Side-chain swaps in a nanobody modelled against a DUF1905 domain-containing protein

The nanobody covered a largely aromatic strand surface, together with the adjoining loops and part of a helix, on a DUF1905 domain-containing protein from the Parcubacteria group. All structures and effects on binding described here were computed, and none was measured.

Target sequence: MKVKNLSFKAKVWLWPGESASWHFTSVPKEESVKLREKYKGLHRGWNSIKVQAKVGKTVWETSIFFDSKSAQYMLPLKASVRKAEGIFHGDPIQVKLKIL

Starting nanobody: EVQLVESGGGLVQPGGSLTLSCAASGFTIDGNMLAWYRQAPGKKRELVAGIFTDDDTEYMDSVKGRFTISRDNAKNSVYLQMNSLRAEDTAVYYCAALRFGDSVRPYWGQGTLVTVSS

The predicted pose of the binder on its target:
């Protein structure tokens, strides 16, 4: 298996934007298209691939999900990561991803 | 065909417990984000608990410490253990799977009614 590392800065957004919303950040479009073409065979469930994510000092294993409307992979940001790194909706964050 | 079927709802006294189950078919739950939502009469459907692909979880504030979401990938099922039930927890509970594709959208089950009454 070929390992790919990415680093990018992106804003945190909410879905669906009402109470108890999920937090996401999006892999930039150019990187997302390249990832999809290179790693299409690793997809699980509905357009997901496993990654190791790092934001600040926090490292965790999760999945990114491809959204064809935006042509971007979306990274969910769980509460434990947000608390540890002081992340809120609208914040720019620096993300490192390692494709697993 | 994607289906989510909830079960385990019923009438329970305040302080009681229930376990809700959700059986998925037409897709595998492994690699997907799953959730429980609820809707009380006259209220909007709200996210109660979510479970991520690494099995970490999130809860709405009013249920933290009382409810536990879990999943069993081998049985393709999602669960909600509800303890210390209160009248305010009365609602129809829906299992949901977040589908990514043309847009992010939830798939819903038919719901199971939980009534907490003395």
């Amino acid at each position: 298996m070929k390992v790919k590392n990415l680093s990018f800065k992106a804003k945190v957004w909410l879905w669906p934007g009402e109470s108890a919303s999920w937090h996401f950040t999006s892999v930039p479009k150019e990187e997302s298209v390249k990832l999809r073409e290179k790693y299409k065979g690793l997809h699980r469930g509905w357009n997901s691939i496993k990654v190791q994510a790092k934001v600040g000092k926090t490292v965790w294993e999760t999945s990114i999900f491809f959204d064809s409307k935006s042509a971007q992979y979306m990274l969910p940001l769980k509460a434990s990561v947000r608390k540890a790194e002081g992340i809120f909706h609208g914040d720019p964050i620096q993300v490192k991803l390692k494709i697993l | 065909e994607v289906q989510l079927v909830e079960s385990g709802g019923g009438l329970v006294q305040p302080g009681g417990s229930l376990t809700l189950s959700c059986a998925a078919s037409g897709f595998t739950i492994d690699g997907n984000m799953l959730a429980w939502y609820r809707q009380a009469p006259g209220k909007k459907r709200e996210l109660v608990a979510g479970i991520f692909t690494d099995d970490d979880t999130e809860y709405m504030d009013s249920v933290k410490g009382r409810f536990t979401i879990s999943r069993d990938n081998a049985k393709n099922s999602v669960y909600l253990q509800m303890n210390s039930l209160r009248a305010e927890d009365t609602a129809v509970y829906y299992c949901a799977a977040l589908r990514f594709g043309d847009s992010v959208r939830p798939y819903w089950g038919q719901g199971t009614l939980v009534t907490v009454s003395s």

Residues were numbered sequentially along each chain, not by an antibody scheme. The binder engaged mainly through its variable loops, CDR1, CDR2 and CDR3. Each mutant was made from the best design so far, called the current lead.

The first mutant combined Asp56Ser in CDR2 with Ser103Asp and Arg105Trp in CDR3. Asp56 had formed a salt bridge with target Lys78 and a hydrogen bond with Ser80, while the other two had grazed target Asp67 and Trp15, respectively. Predicted binding was about flat, and the starting design remained the current lead. Ser56 kept only packing against Lys78, and Trp105 settled against Trp15, a gain that may have offset the lost polar contacts.

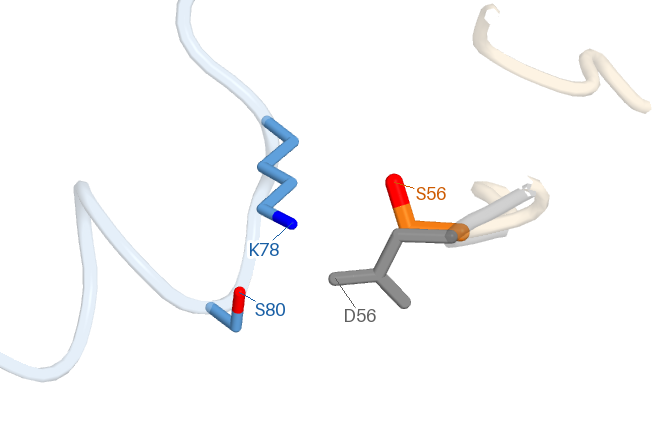
Asp56Ser, with the old side chain in gray, the new one in orange, and target Lys78 and Ser80 in blue. Dashes in these pictures mark polar contacts in a single prediction; the description keeps to bonds found in a majority of the models.

Asp56Gln was next joined by Ala97Phe and Val104Phe in CDR3, where Ala97 had touched target Trp46, and Val104 target Trp15 and Met74. Modelled binding strength was lower than for the current lead. Phe104 additionally reached target Trp13 and Asp67, but Gln56 lost the salt bridge, and binder Asn32 and Gly101 lost hydrogen bonds. The added bulk may have unsettled the loops.

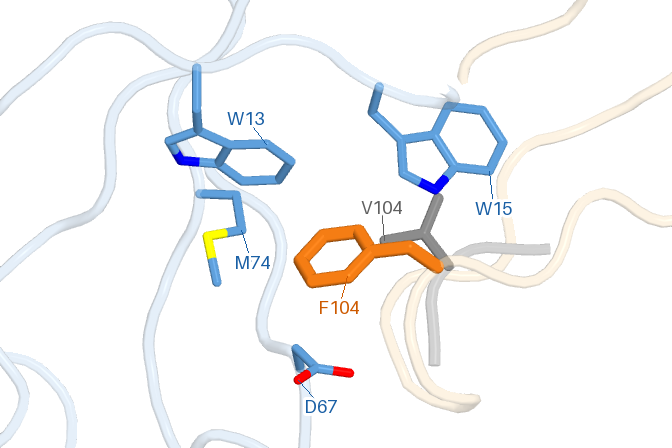
Val104Phe with target Trp13, Trp15, Asp67 and Met74.

Another mutant carried Asp30Ser, Asp56Tyr and Gly101Asn. Asp30 in CDR1 had formed a salt bridge with target Arg44, and the Gly101 backbone had hydrogen-bonded to target Ser68. The mutant was predicted to associate less readily than the current lead. Asn101 gained a hydrogen bond to target Asn47, but this apparently did not repay the loss of the salt bridges at binder positions 30 and 56.

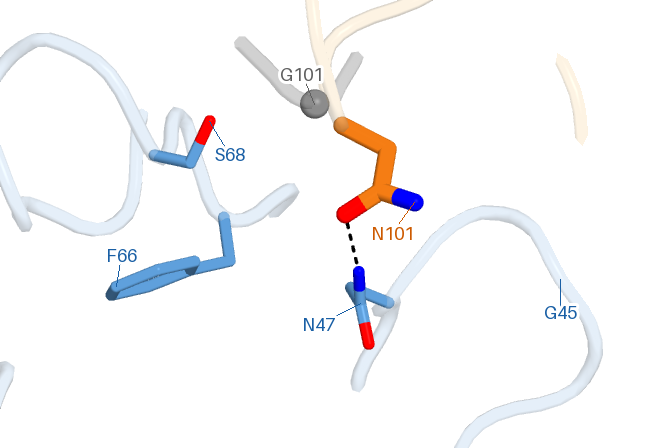
Gly101Asn with target Gly45, Asn47, Phe66 and Ser68.

Phe27Met, Met33Val and Asp54Asn altered CDR1 and CDR2. Phe27 had rested on target Trp46, Met33 had sat among target Trp22, Phe24, Phe65 and Pro76, and Asp54 had paired with target Lys78. Predicted binding fell far below that of the current lead. No reliable pose emerged, so a shortened hydrophobic reach and a missing charge were only possible causes.

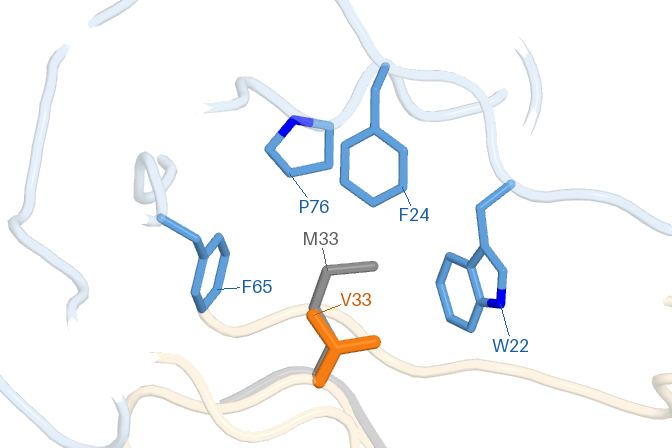
Met33Val, laid onto the earlier pose, with target Trp22, Phe24, Phe65 and Pro76.

Asp30Arg alone reversed the charge that had paired with target Arg44. Computed binding strength was lower than for the current lead. Arg30 found no steady partner, and binder Val2 and Phe27 came away from target Trp46. Replacing attraction with repulsion plausibly loosened this edge of the interface.

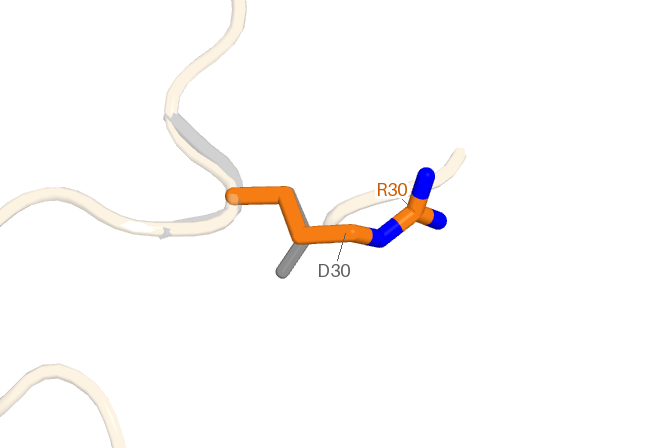
Asp30Arg, with the old binder laid onto the new pose and no target residue near enough to draw.

Phe52Asp, Phe100Tyr and Gly101Tyr were tried together. Phe52 in CDR2 had lain against target Trp22, Pro76 and Lys78, and Phe100 against target Phe24, Phe65 and Met74, next to the bonded Gly101 backbone. This mutant was expected to associate far less readily than the current lead. It could not be placed with confidence, although a charge on a hydrophobic patch or crowding in CDR3 could have contributed.

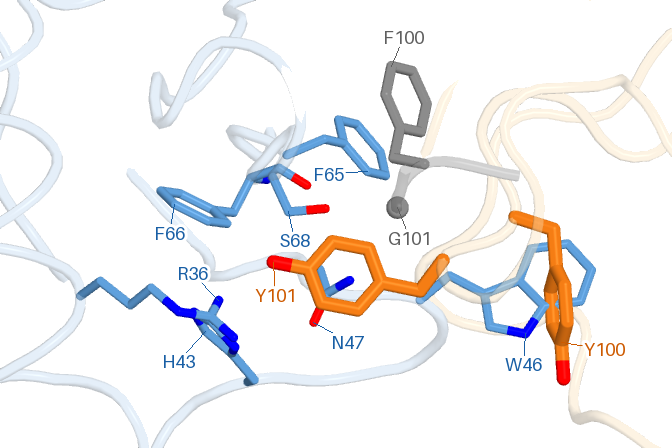
Phe100Tyr and Gly101Tyr, laid onto the earlier pose, near target Trp46, Asn47, Phe65 and Ser68.

Asp30Arg reappeared with Ser103Ile and Val104Ile, at positions that had faced target Arg44, Asp67, and Trp15 with Met74, respectively. Predicted binding went down against the current lead. Arg30 now leaned on target Trp46 and Ile104 added contact with Asp67, but binder Val2 and Phe27 again left Trp46. The isoleucines apparently could not make up for the charge reversal.

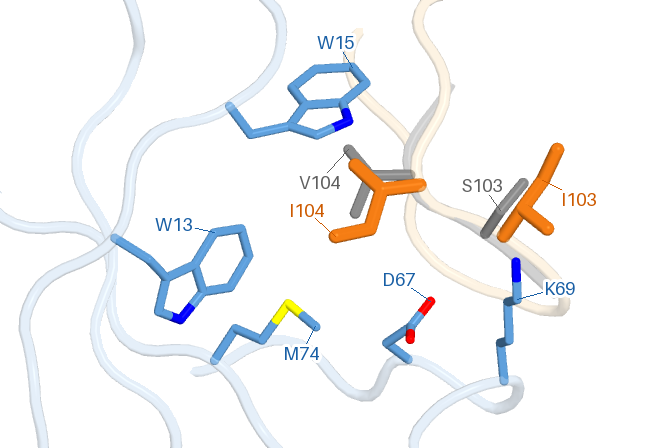
Val104Ile and Ser103Ile with target Trp13, Trp15, Asp67, Lys69 and Met74.

Phe27Leu, Phe52Arg and Phe100Tyr replaced a phenylalanine in each CDR, whose partners had included target Trp46, Trp22 and Phe65, respectively. Modelled binding strength was far lower than for the current lead. The pose was uncertain, and no single swap could be blamed, though Arg52 would have brought a positive charge near target Lys78.

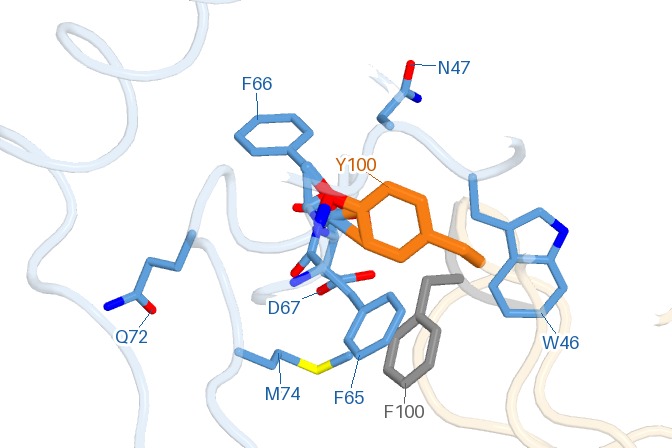
Phe100Tyr near target Trp46, Asn47, Phe65 and Met74.

Phe27Val, Asp30Glu and Gly50Ile changed partners of target Trp46 and Arg44, along with a CDR2 glycine that had skimmed target Trp22. The mutant was predicted to associate less readily than the current lead. Val27 still met Trp46 and Ile50 pressed against Trp22, but Glu30 held no salt bridge, and binder Gly31 and Asn32 lost hydrogen bonds. Keeping the negative charge seemed insufficient to preserve the fit of CDR1.

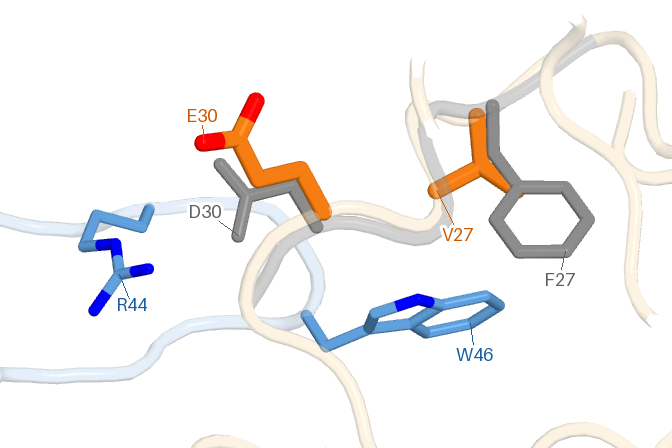
Phe27Val and Asp30Glu with target Arg44 and Trp46.

Asp102Tyr replaced a CDR3 residue that had hydrogen-bonded to target Ser68 through both backbone and side chain. Computed binding dropped relative to the current lead. Tyr102 only brushed target Phe66, Asp67 and Ser68, and binder Asp30 lost its salt bridge. A small polar side chain probably suited this target loop better than a bulky ring.

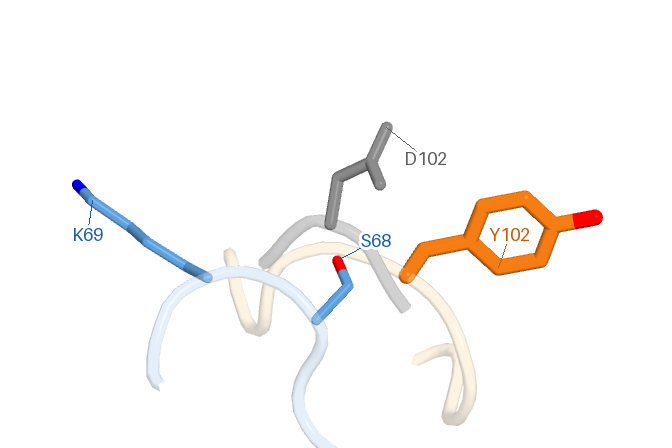
Asp102Tyr with target Ser68 and Lys69.

Asp30Arg was then paired with Glu58Gln in CDR2, where Glu58 had touched Ala79 and formed a salt bridge with Arg82 on the target helix. Predicted binding strength was lower than for the current lead. Gln58 made only glancing contacts, and Arg30 had no steady partner. The losses around target Trp46 matched those of Asp30Arg alone, so the glutamine was not necessarily at fault.

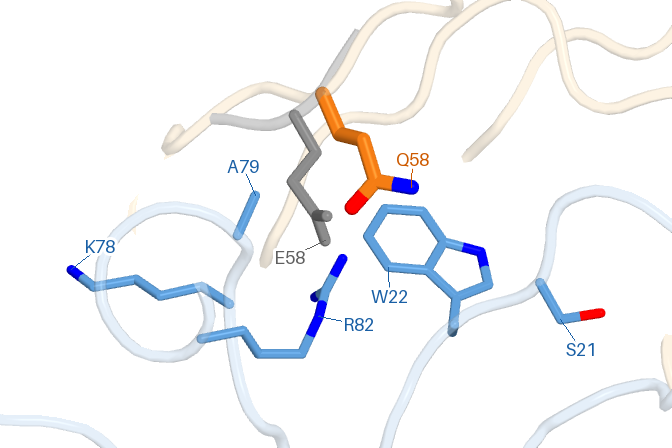
Glu58Gln with target Ser21, Trp22, Lys78, Ala79 and Arg82.

Asn32Thr, Asp54Phe and Asp56Ile followed. Asn32 had hydrogen-bonded to the backbone of target Trp46, and both aspartates had paired with target Lys78. The mutant was expected to associate far less readily than the current lead. No dependable pose was obtained, but leaving the lysine without its acidic partners was a plausible cost.

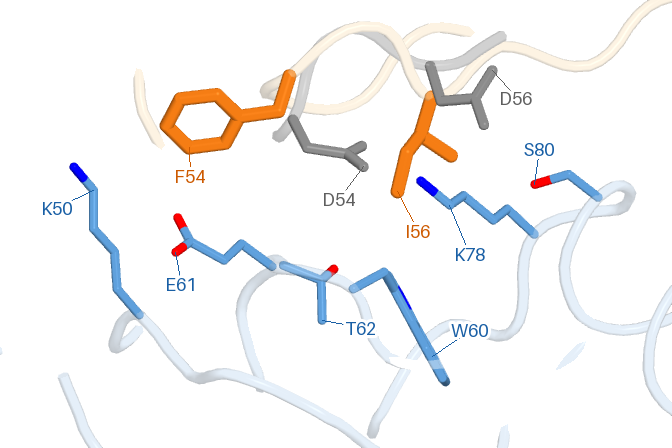
Asp54Phe and Asp56Ile, laid onto the earlier pose, near target Trp60, Thr62, Lys78 and Ser80.

Asn32Ile and Ala35Val, both in CDR1, changed the same asparagine and an alanine that had rested on target Trp22. Predicted binding was down against the current lead. The placement was too uncertain to assign contacts, although isoleucine lacks a hydrogen-bonding side chain and valine needs more room than alanine.

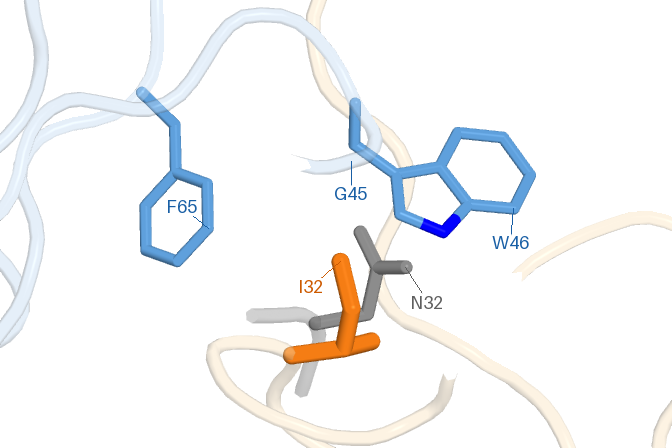
Asn32Ile with target Gly45, Trp46 and Phe65.

Ile29Val and Phe52Tyr altered a CDR1 residue without a steady target contact and the ring lying on target Trp22, Pro76 and Lys78. Modelled binding strength was higher than for the current lead, and both swaps were carried forward. Tyr52 kept the same partners, Val29 still had none, and binder Gly31, Asn32 and Thr53 lost hydrogen bonds. The contacts did not explain the gain.

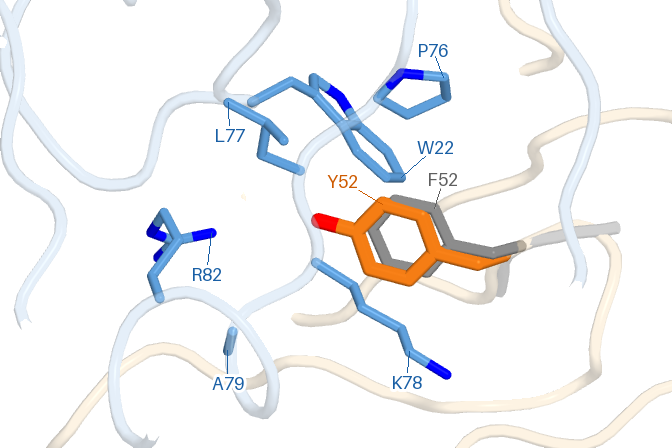
Phe52Tyr near target Trp22, Pro76, Lys78 and Arg82.

Tyr52Asp then put a short acid in place of that ring on target Trp22, Pro76 and Lys78. The mutant was predicted to associate less readily than the current lead. Asp52 scarcely reached Lys78, and the pose shifted, costing contacts with target Trp46 and Phe65. Despite the nearby lysine, this site appeared to favor aromatic packing over charge.

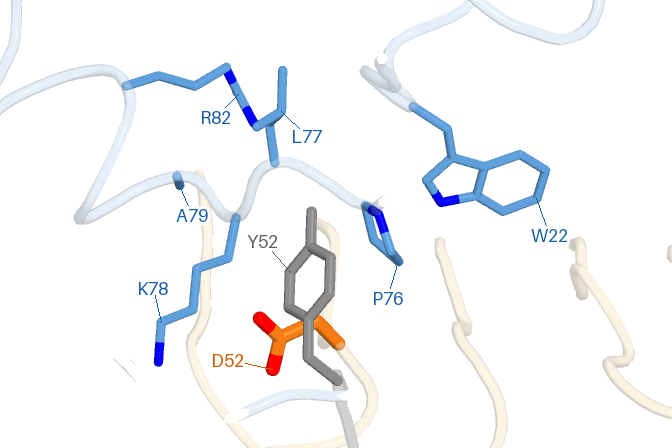
Tyr52Asp near target Trp22, Pro76, Lys78 and Arg82.

Ser103Phe enlarged a CDR3 residue that had only grazed target Asp67. Computed binding went up, and this mutant became the current lead. Phe103 nestled against target Trp13, Trp15 and Met74, and its backbone hydrogen-bonded to Asp67. Binder Asp102 gained a salt bridge with target Lys69, while binder Val104 gave up Met74 and a backbone bond to Trp15. The ring probably covered a hydrophobic patch that serine, aspartate and isoleucine had not reached from this position.

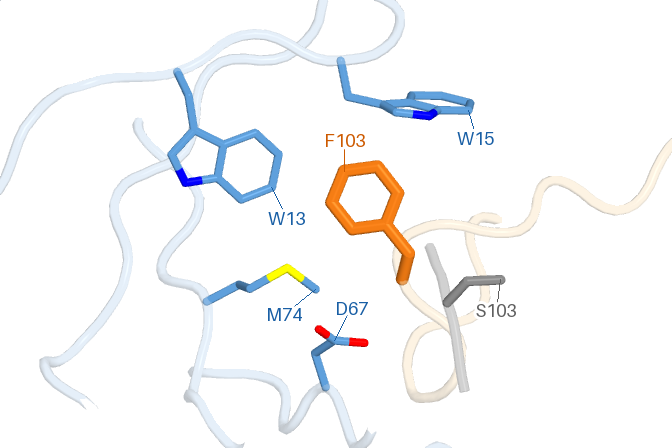
Ser103Phe with target Trp13, Trp15, Asp67 and Met74.

Glu58Gln, Val104Ile and Tyr107Val came next. In the current lead, Glu58 had engaged target Ala79 and Arg82, Val104 had touched target Trp15 and Phe24, and Tyr107 had skimmed target Trp46. Predicted binding strength was higher, and all three swaps were kept. Ile104 added target Trp13 and Val107 settled onto Trp46, whereas Gln58 lost the salt bridge and the hydrogen bond to the helix. Closer hydrophobic packing may have outweighed that loss, but no swap was tested alone.

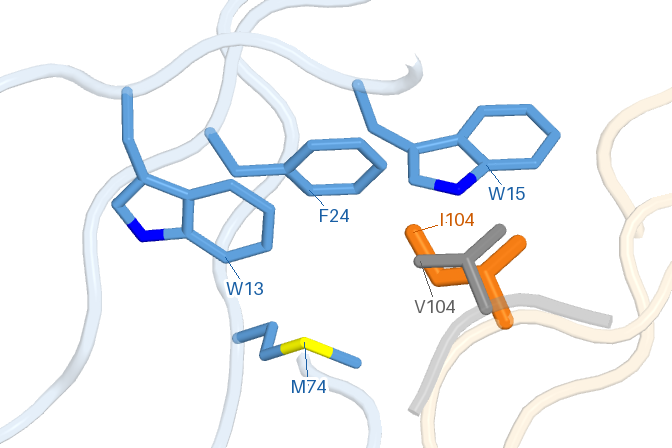
Val104Ile with target Trp13, Trp15, Phe24 and Met74.

Arg99Val shortened a CDR3 side chain that had lain against target Trp46. The mutant was predicted to associate far less readily than the current lead. Val99 made no lasting contact, and binder Asn32, Gly101 and Phe103 lost interactions with target Trp46, Ser68 and Trp13, respectively. The long arginine, well suited to lying along an indole ring, may also have steadied the surrounding loops.

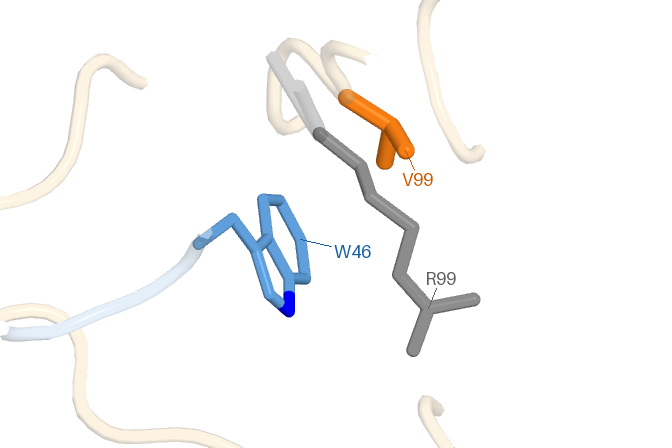
Arg99Val with target Trp46.

Gln58Glu and Pro106Ser changed a glutamine lying loosely by the target helix and a CDR3 proline resting on target Trp15. Modelled binding fell sharply against the current lead. Glu58 regained target Ala79 but not the salt bridge with Arg82, Ser106 hardly met Trp15, and CDR1 lost contacts with target Trp46 and Phe65. Because earlier leads had carried Glu58, the loss of proline's packing and rigidity was the likelier cause, though it was not isolated.

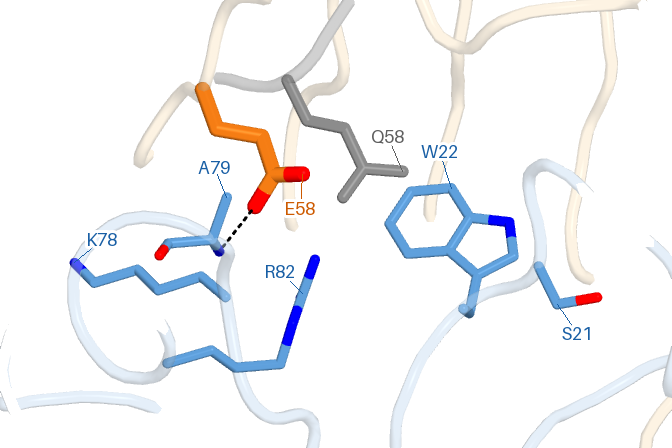
Gln58Glu with target Ser21, Trp22, Lys78, Ala79 and Arg82.

The best design overall carried Ile29Val, Phe52Tyr, Glu58Gln, Ser103Phe, Val104Ile and Tyr107Val. It was predicted to bind far better than the starting nanobody, with a confidently modelled interface.

Final sequence: EVQLVESGGGLVQPGGSLTLSCAASGFTVDGNMLAWYRQAPGKKRELVAGIYTDDDTQYMDSVKGRFTISRDNAKNSVYLQMNSLRAEDTAVYYCAALRFGDFIRPVWGQGTLVTVSS

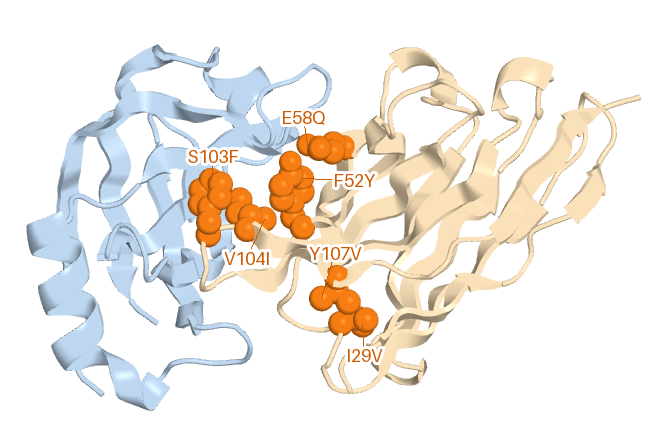
The final complex, with the target in pale blue, the binder in pale orange, and side chains that differ from the start as orange spheres.

Taken together, the predictions favored a binder that covered the target's tryptophans and their hydrophobic neighbors. In CDR3, that meant an aromatic ring at 103, an aliphatic side chain at 104 and proline at 106 around target Trp13 and Trp15, with binder Leu98 and Phe100 extending the cover over target Trp22, Phe24, Phe65 and Met74. Target Trp46 was best served by binder Arg99, accompanied by Phe27 and Val107, and target Trp22 and Pro76 by binder Met33 and an aromatic residue at 52.

Among the binder's polar positions, the predictions favored keeping acidic residues at 54 and 56 beside target Lys78, although Ser56 was tolerated in one combination, and keeping Gly101 and Asp102 by the target's Ser68 loop. Every mutant that replaced Asp30 fared worse, even though its salt bridge was absent from the final model, whereas an acid at 58 proved dispensable. The clearest things to avoid, each tested alone, were arginine at 30, aspartate at 52, tyrosine at 102 and, above all, a short valine in place of Arg99.